User: The target is a GIY-YIG nuclease family protein from Fusobacteriaceae, possibly a single domain of it, and the binder is a 94-residue minibinder.

Target: MESNLWYVYMLRCEDNSIYTGIAKNYEKRFKEHLDGVGAKYTKSRKPVKIEKIFQCFTRSEASKLEYKIKKLTKIKKEKLIFE

Starting design: QTATKTLTFKTAEEAMYIMIDVAFAVDEDPTDDDRDDLYAAKPKALEAGERGKTGTASYRAPSGDSVTFRIKGNRLTVTARGASAADVERLLNQ

Modelled complex:
């Protein structure tokens, strides 16, 4: 059976903001963000490190978690990173 | 190819999750920016529907396939167009 795991990741950006995304390979995706080919947000706010990852079994699960995290306040996002 | 289905939902979160699943059945690999745009459009449609108007939101994939969401009250109408319409219909009939 083919592996189909997905990850939600949270990046710390150089302006201290947090960017959330999804990927099957979060380390590769982090490099893409570093190289300025990831997203508009991280092109103007360079990422510094991966603060947190969540493993999901499906794309649907990852997309829903991504949506929920993006809705959070900065304080709640920081709490997820600390936990 | 076109498929249309009307569903009821209990909460705004439930409706959002249905719309997210449908959009990703239409486009399996949206960019980060496409996902961000999608996440911003759907809450506005839900807000309009709650006020007794018809809320709408839509998404178009690079393939040309598309989906339109219409929301009124606790009812969500999904119209999918293109090759993915059958997949959307299958998803919604679960």
């Amino acid at each position: 059976m083919e592996s189909n795991l997905w990850y939600v990741y949270m990046l710390r950006c150089e302006d201290n903001s947090i960017y959330t995304g999804i990927a099957k390979n979060y380390e590769k995706r982090f490099k893409e963000h570093l190289d300025g080919v990831g997203a508009k947000y991280t092109k103007s706010r360079k990422p510094v490190k991966i603060e947190k990852i969540f493993q999901c079994f499906t794309r649907s699960e990852a997309s829903k978690l991504e949506y929920k995290i993006k809705k959070l306040t900065k304080i709640k996002k920081e709490k997820l990173i600390f936990e | 190819q076109t498929a249309t289905k009307t569903l009821t939902f209990k909460t705004a979160e439930e409706a959002m999750y249905i719309m997210i699943d449908v959009a990703f059945a239409v486009d399996e690999d949206p960019t980060d920016d496409d996902r961000d745009d999608l996440y911003a459009a759907k809450p506005k449609a839900l807000e309009a529907g709650e006020r007794g108007k018809t809320g709408t939101a839509s998404y178009r994939a690079p393939s040309g396939d598309s989906v339109t969401f219409r929301i009124k009250g606790n009812r969500l109408t999904v119209t999918a167009r293109g090759a993915s319409a059958a997949d959307v219909e299958r998803l919604l009939n679960q």

How does the binder sit?

Advisor: It uses two helices. On the first, M16, Y17, I20, D21 and F24 lie along the target helix bearing S60, S63, K64, Y67 and K68. On the second, D32, D33, R35, D36 and Y39 reach target residues including Y19, R29, K40, E66 and K70. The structures and outcomes here are all computed, not measured, with each design judged at its modelled interface. The best design so far serves as the template for further mutations.

User: Binder P30, in a loop, only grazes target R59. What does P30→L do?

Advisor: It is strongly favored by the calculation and enters the template. The leucine makes no lasting contact, but binder E13 and D21 gain salt bridges to target K71 and R59, while a few other contacts fade. Removing proline's backbone constraint may let the binder settle differently.

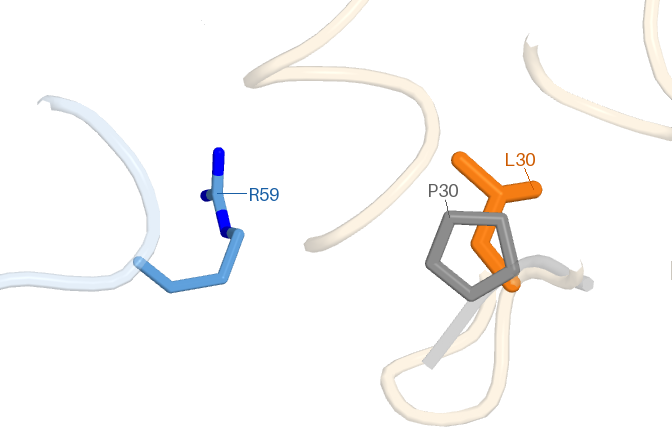
P30→L near target R59, with the old side chain gray, the new one orange and target residues blue. Only one of the repeated predictions is pictured each time, with dashes for its possible hydrogen bonds; the text goes by what most predictions agree on, which may be fewer bonds.

User: How about F24→I/D32→I/Y39→F/K42→R? F24 rests on target R59, D32 bonds to target Y19 and R29, Y39 meets target E66, Y67 and K70, and K42 brushes target Y67.

Advisor: Predicted affinity decreases sharply, and no reliable binding arrangement emerges. Losing D32's carboxylate and Y39's hydroxyl may strip away useful polar contacts, though no single mutation can be blamed.

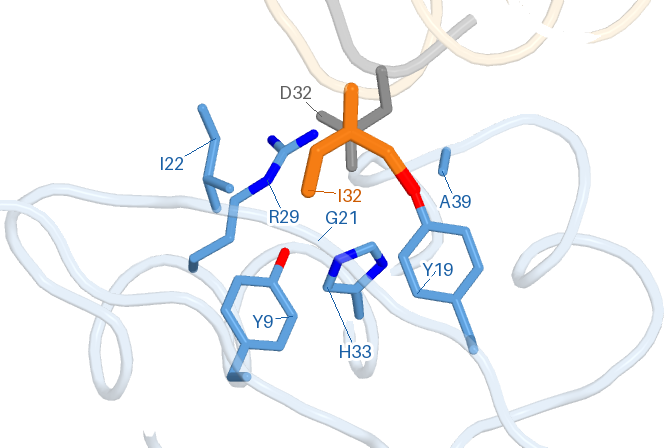
D32→I with target residues including Y19, R29 and H33.

User: And M16→V/D32→Y/D36→L/Y39→N? M16 lies against target Y67, D36 pairs with target K70, and D32 and Y39 have the contacts just described.

Advisor: This is heavily disfavored by the calculation, and the binder's placement becomes uncertain. Plausibly, the target's basic side chains lose acidic partners just as its Y67 loses hydrophobic cover.

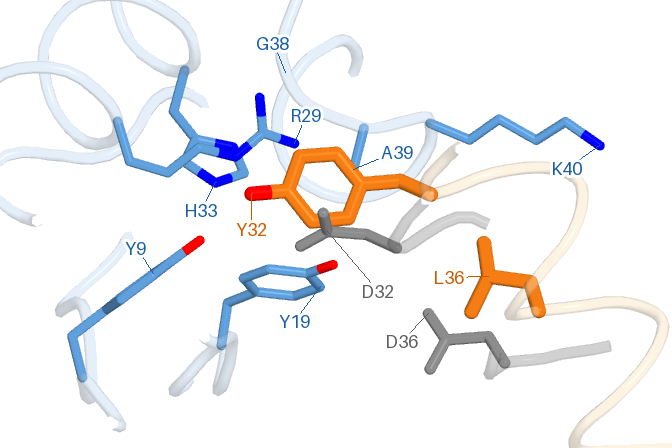
D32→Y/D36→L overlaid on the template's pose, with target Y19, R29, H33 and K40.

User: What about Y17→W/D32→E/D33→E/K42→F? Y17 touches target K64, D32 pairs with target R29, D33 holds target A39 and K40, and K42 skims target Y67.

Advisor: These mutations are predicted to destabilize the complex. W17 spreads over target K64, Y67 and K68, and F42 finds no partner. E32 pairs with target K70 instead of R29, while E33 hardly reaches K40. Both acids keep their charge, so their extra length may be the problem.

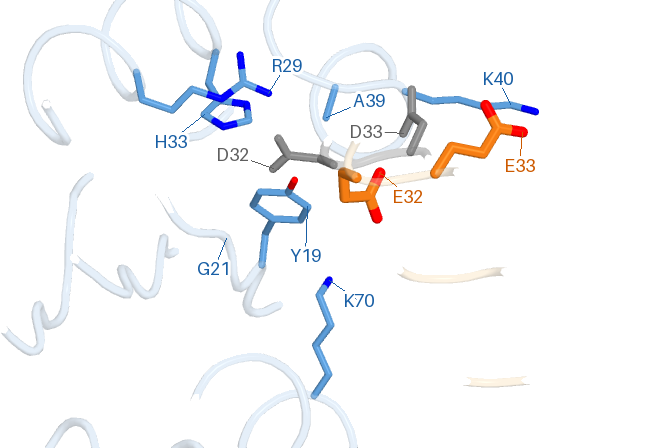
D32→E/D33→E with target Y19, R29, K40 and K70.

User: What happens with E13→D/F24→T/E28→D/K42→L? E13 pairs with target K71, F24 leans on target R59, E28 has no stable contact, and K42 is at the edge of target Y67.

Advisor: Predicted affinity increases, and all four join the template. D13 keeps the salt bridge, T24 still touches target R59, and L42 stays clear. Binder D28 and L30 now form backbone hydrogen bonds with R59. A better-seated loop could explain the gain, but the mutations' separate effects are unknown.

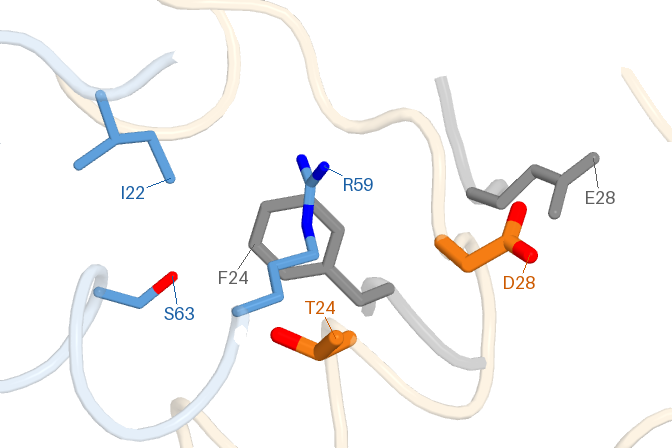
F24→T/E28→D with target I22, R59 and S63.

User: D33 nestles against target A39 and K40, hydrogen bonding to the K40 backbone. What does D33→A do?

Advisor: It is predicted to destabilize the complex greatly. Alanine loses these contacts, and binder D36 also loses a hydrogen bond to target Y19. Since this mutation comes alone, it suggests that D33 anchors the second helix to the target loop, which a methyl group cannot do.

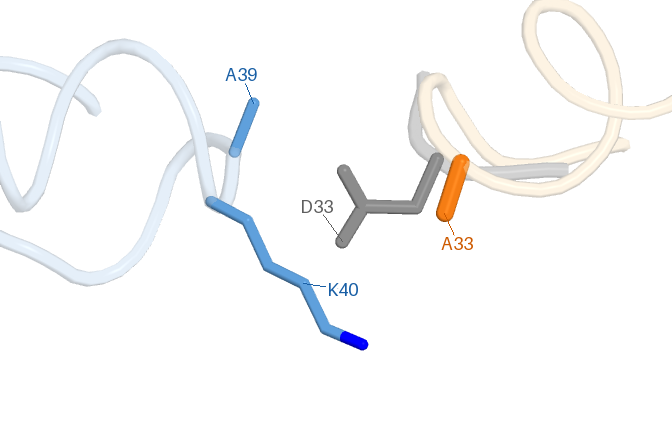
D33→A beside target A39 and K40.

User: How does M16→V/I20→L/D21→E/D33→Y fare? M16 touches target Y67, I20 touches target S63 and Y67, D21 bonds to target S60 and K64, and D33 grips the K40 backbone.

Advisor: The calculation strongly disfavors it. V16 keeps its contact, but L20 loses touch and E21 retains only target S60. Y33 lies against target A39 and K40 without the backbone hydrogen bond. Alanine and glutamate also lack that bond, so its loss probably contributes.

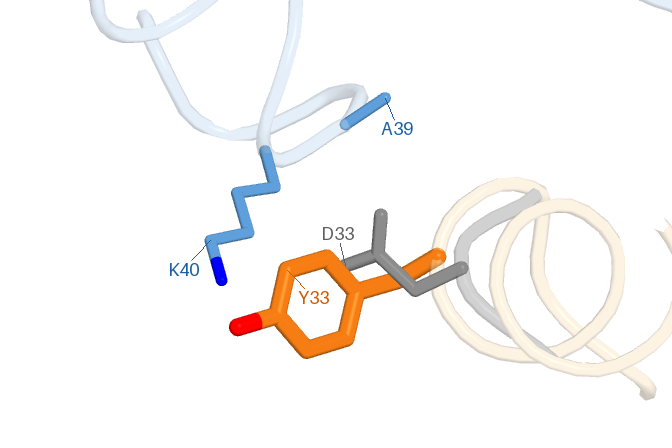
D33→Y beside target A39 and K40.

User: And Y17→F/I20→M/D21→I/P43→L? Y17 rests on target K64 and K68, I20 on S63 and Y67, D21 bonds to S60 and K64, and P43 grazes Y67.

Advisor: There is a large decrease in predicted affinity, with no trustworthy pose. Reshaping three neighbors on the first helix may spoil its fit, but there are no dependable contacts to show how.

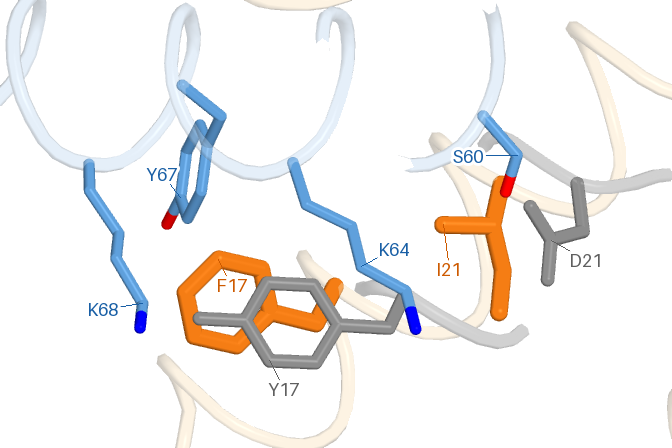
Y17→F/D21→I with target S60, K64, Y67 and K68.

User: Y39 hydrogen bonds to target E66 and the S63 backbone, and lies against E66, Y67 and K70. What about Y39→I?

Advisor: It is disfavored by the calculation. Isoleucine still touches target Y67 and K70, but both hydrogen bonds go, as does the one from binder D32 to target Y19. Tyrosine's long ring and hydroxyl probably span this partly polar site better than a short, branched hydrocarbon.

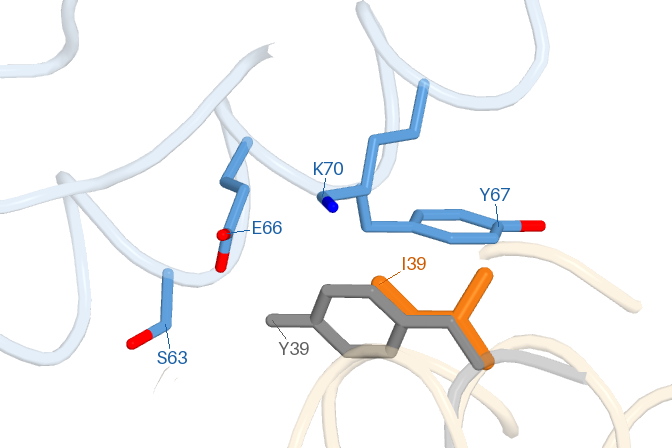
Y39→I with target S63, E66, Y67 and K70.

User: What comes of T4→E/T24→F/A40→P/P43→M? T4 and A40 have no regular partners, T24 touches target R59, and P43 brushes target Y67.

Advisor: The set is predicted to stabilize the complex and is carried into the template. E4 and P40 make no lasting contact. The restored F24 covers target R59 and S63, M43 settles on target Y67, and binder D13 adds bonds to Y67 and K68. Fuller packing may help, although position 24 has now been part of a gain in both directions, so phenylalanine cannot claim the credit.

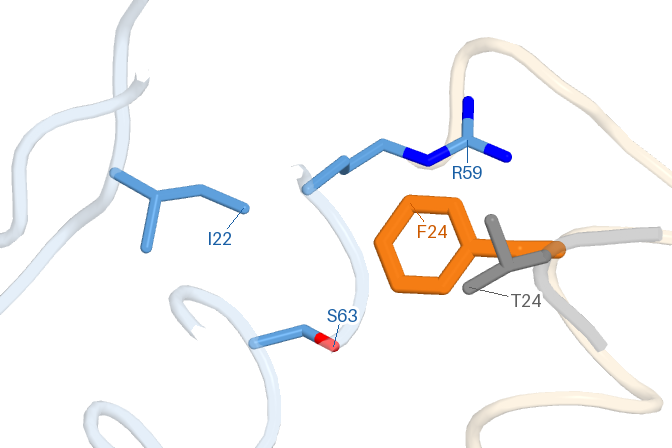
T24→F with target I22, R59 and S63.

User: How about M16→L/Y17→D/D28→E/G55→A? M16 touches target Y67, Y17 covers target K64, Y67 and K68, D28 bonds to target R59, and G55 has no partner.

Advisor: Predicted affinity decreases steeply. L16 keeps its contact and A55 makes none, but D17 scarcely reaches the target and E28 lets go of R59. Binder M43 also leaves target Y67. Despite the nearby lysines, an acid at 17 seems a poor substitute for a ring lying along their hydrocarbon stems.

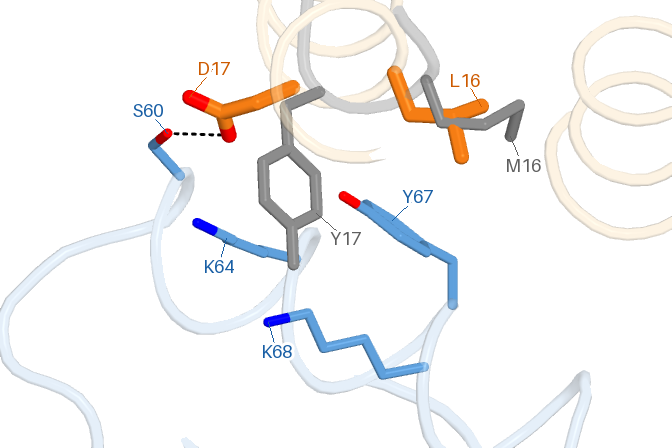
Y17→D/M16→L with target S60, K64, Y67 and K68.

User: T6, on the binder's first strand, has no steady contact with the target. What does T6→S do?

Advisor: Predicted affinity is essentially unchanged, and the template keeps T6. Serine makes no contact either, as might be expected for a conservative swap away from the interface.

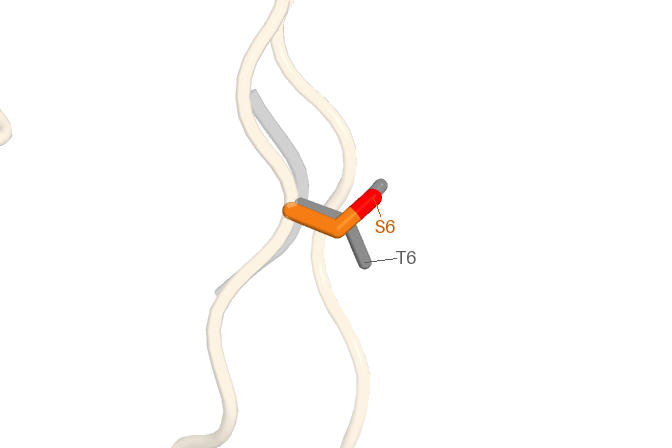
T6→S, with no target residue near enough to draw.

User: And D13→E/D28→N/D32→K/M43→P? D13 bonds to target Y67, K68 and K71, D28 to R59, and D32 to Y9, R29 and H33, while M43 rests on Y67.

Advisor: The calculation disfavors this by a wide margin and yields no convincing pose. E13 and P43 both appear in earlier templates, so suspicion falls more on the charge changes. In particular, K32 would put a positive group where target R29 had an acidic partner.

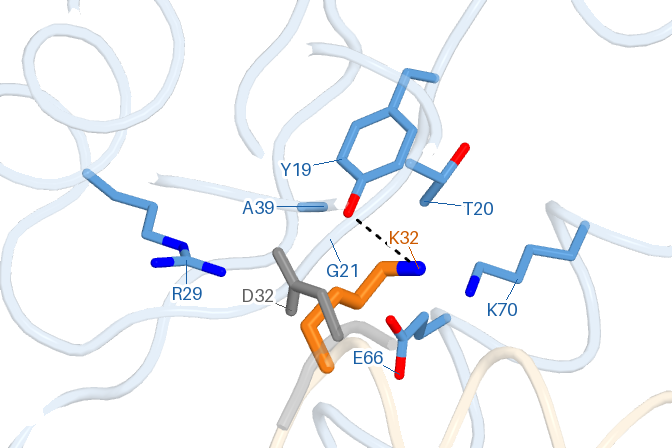
D32→K with target Y19, R29, E66 and K70.

User: What about D13→M/D21→G/F24→M/Y39→A? D13 pairs with target K68 and K71, D21 bonds to S60 and K64, F24 covers R59 and S63, and Y39 now touches just Y67.

Advisor: These are predicted to destabilize the complex severely, leaving its arrangement unresolved. Two acids and two rings vanish together, and glycine may loosen the first helix, so the cause could be shared.

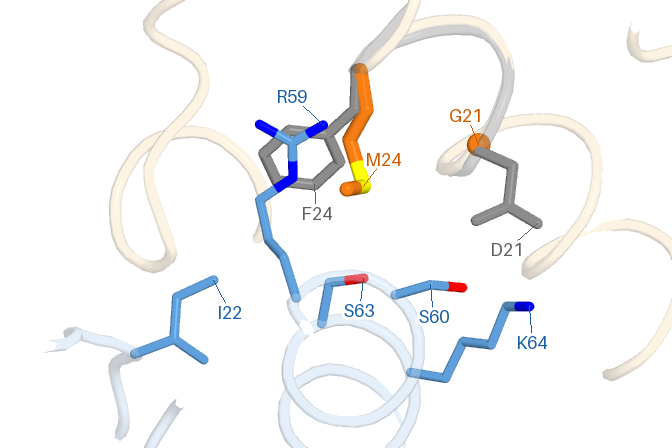
F24→M/D21→G overlaid on the template's pose, with target R59, S60, S63 and K64.

User: How does D21→K/F24→W/D28→Q/R35→H fare? D21 pairs with target K64, F24 covers R59 and S63, D28 pairs with R59, and R35 touches I22 and pairs with E66.

Advisor: Predicted affinity decreases. W24 reaches target W6, I22 and R59, but K21 and Q28 barely meet the target, and H35 has a hydrogen bond to E66 in place of the salt bridge. Poorer charge matching may outweigh the added packing.

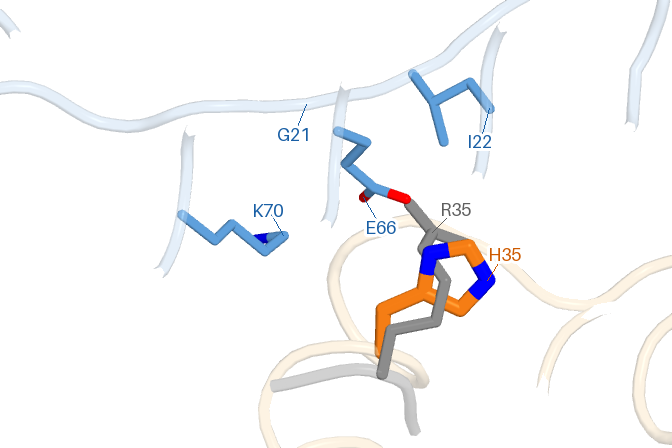
R35→H with target G21, I22, E66 and K70.

User: D21 hydrogen bonds to target S60 and forms a salt bridge with K64. What does D21→F do?

Advisor: The calculation is about indifferent, so the template keeps D21. The ring lies against the same two target residues, while binder Y17 loses touch with target K68. Packing apparently compensates for the polar bonds, so earlier losses involving position 21 cannot simply be attributed to a missing salt bridge.

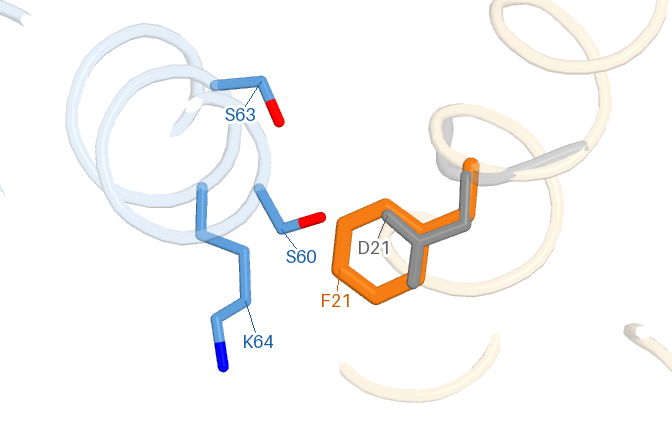
D21→F with target S60, S63 and K64.

User: Which design is best overall?

Advisor: The current template, which carries T4→E/E13→D/E28→D/P30→L/A40→P/K42→L/P43→M relative to the start. Its predicted affinity is far higher, and its interface is modelled with confidence.

Final design: QTAEKTLTFKTADEAMYIMIDVAFAVDDDLTDDDRDDLYPALMKALEAGERGKTGTASYRAPSGDSVTFRIKGNRLTVTARGASAADVERLLNQ

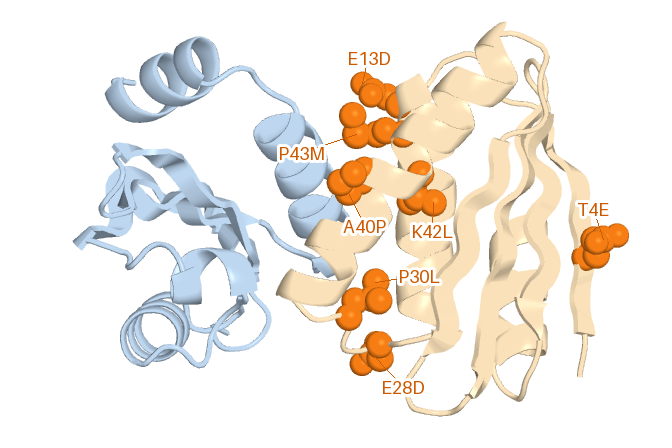
The whole final complex, with the target pale blue, the binder pale orange and side chains that differ from the start as orange spheres.

User: What does this target want from a binder?

Advisor: The predictions favor hydrophobic packing around target Y67, supplied by binder M16, Y17, I20, Y39 and M43, with charged partners nearby. Binder D13 meets target K68 and K71, D28 meets R59, D32 meets R29, D36 meets K70, and R35 meets E66.

The clearest evidence comes from single mutations, which favor aspartate over alanine at binder position 33, tyrosine over isoleucine at 39, and leucine over proline at 30. Position 21 accepts aspartate or phenylalanine, and 24 appears to tolerate threonine or phenylalanine.

The predictions argue against giving up D33's hydrogen bond to the target backbone or Y39's ring. Less certainly, because those mutations come in groups, they discourage replacing D32, even with glutamate, putting an acid at 17, or neutralizing the acids that face the target's lysines and arginines.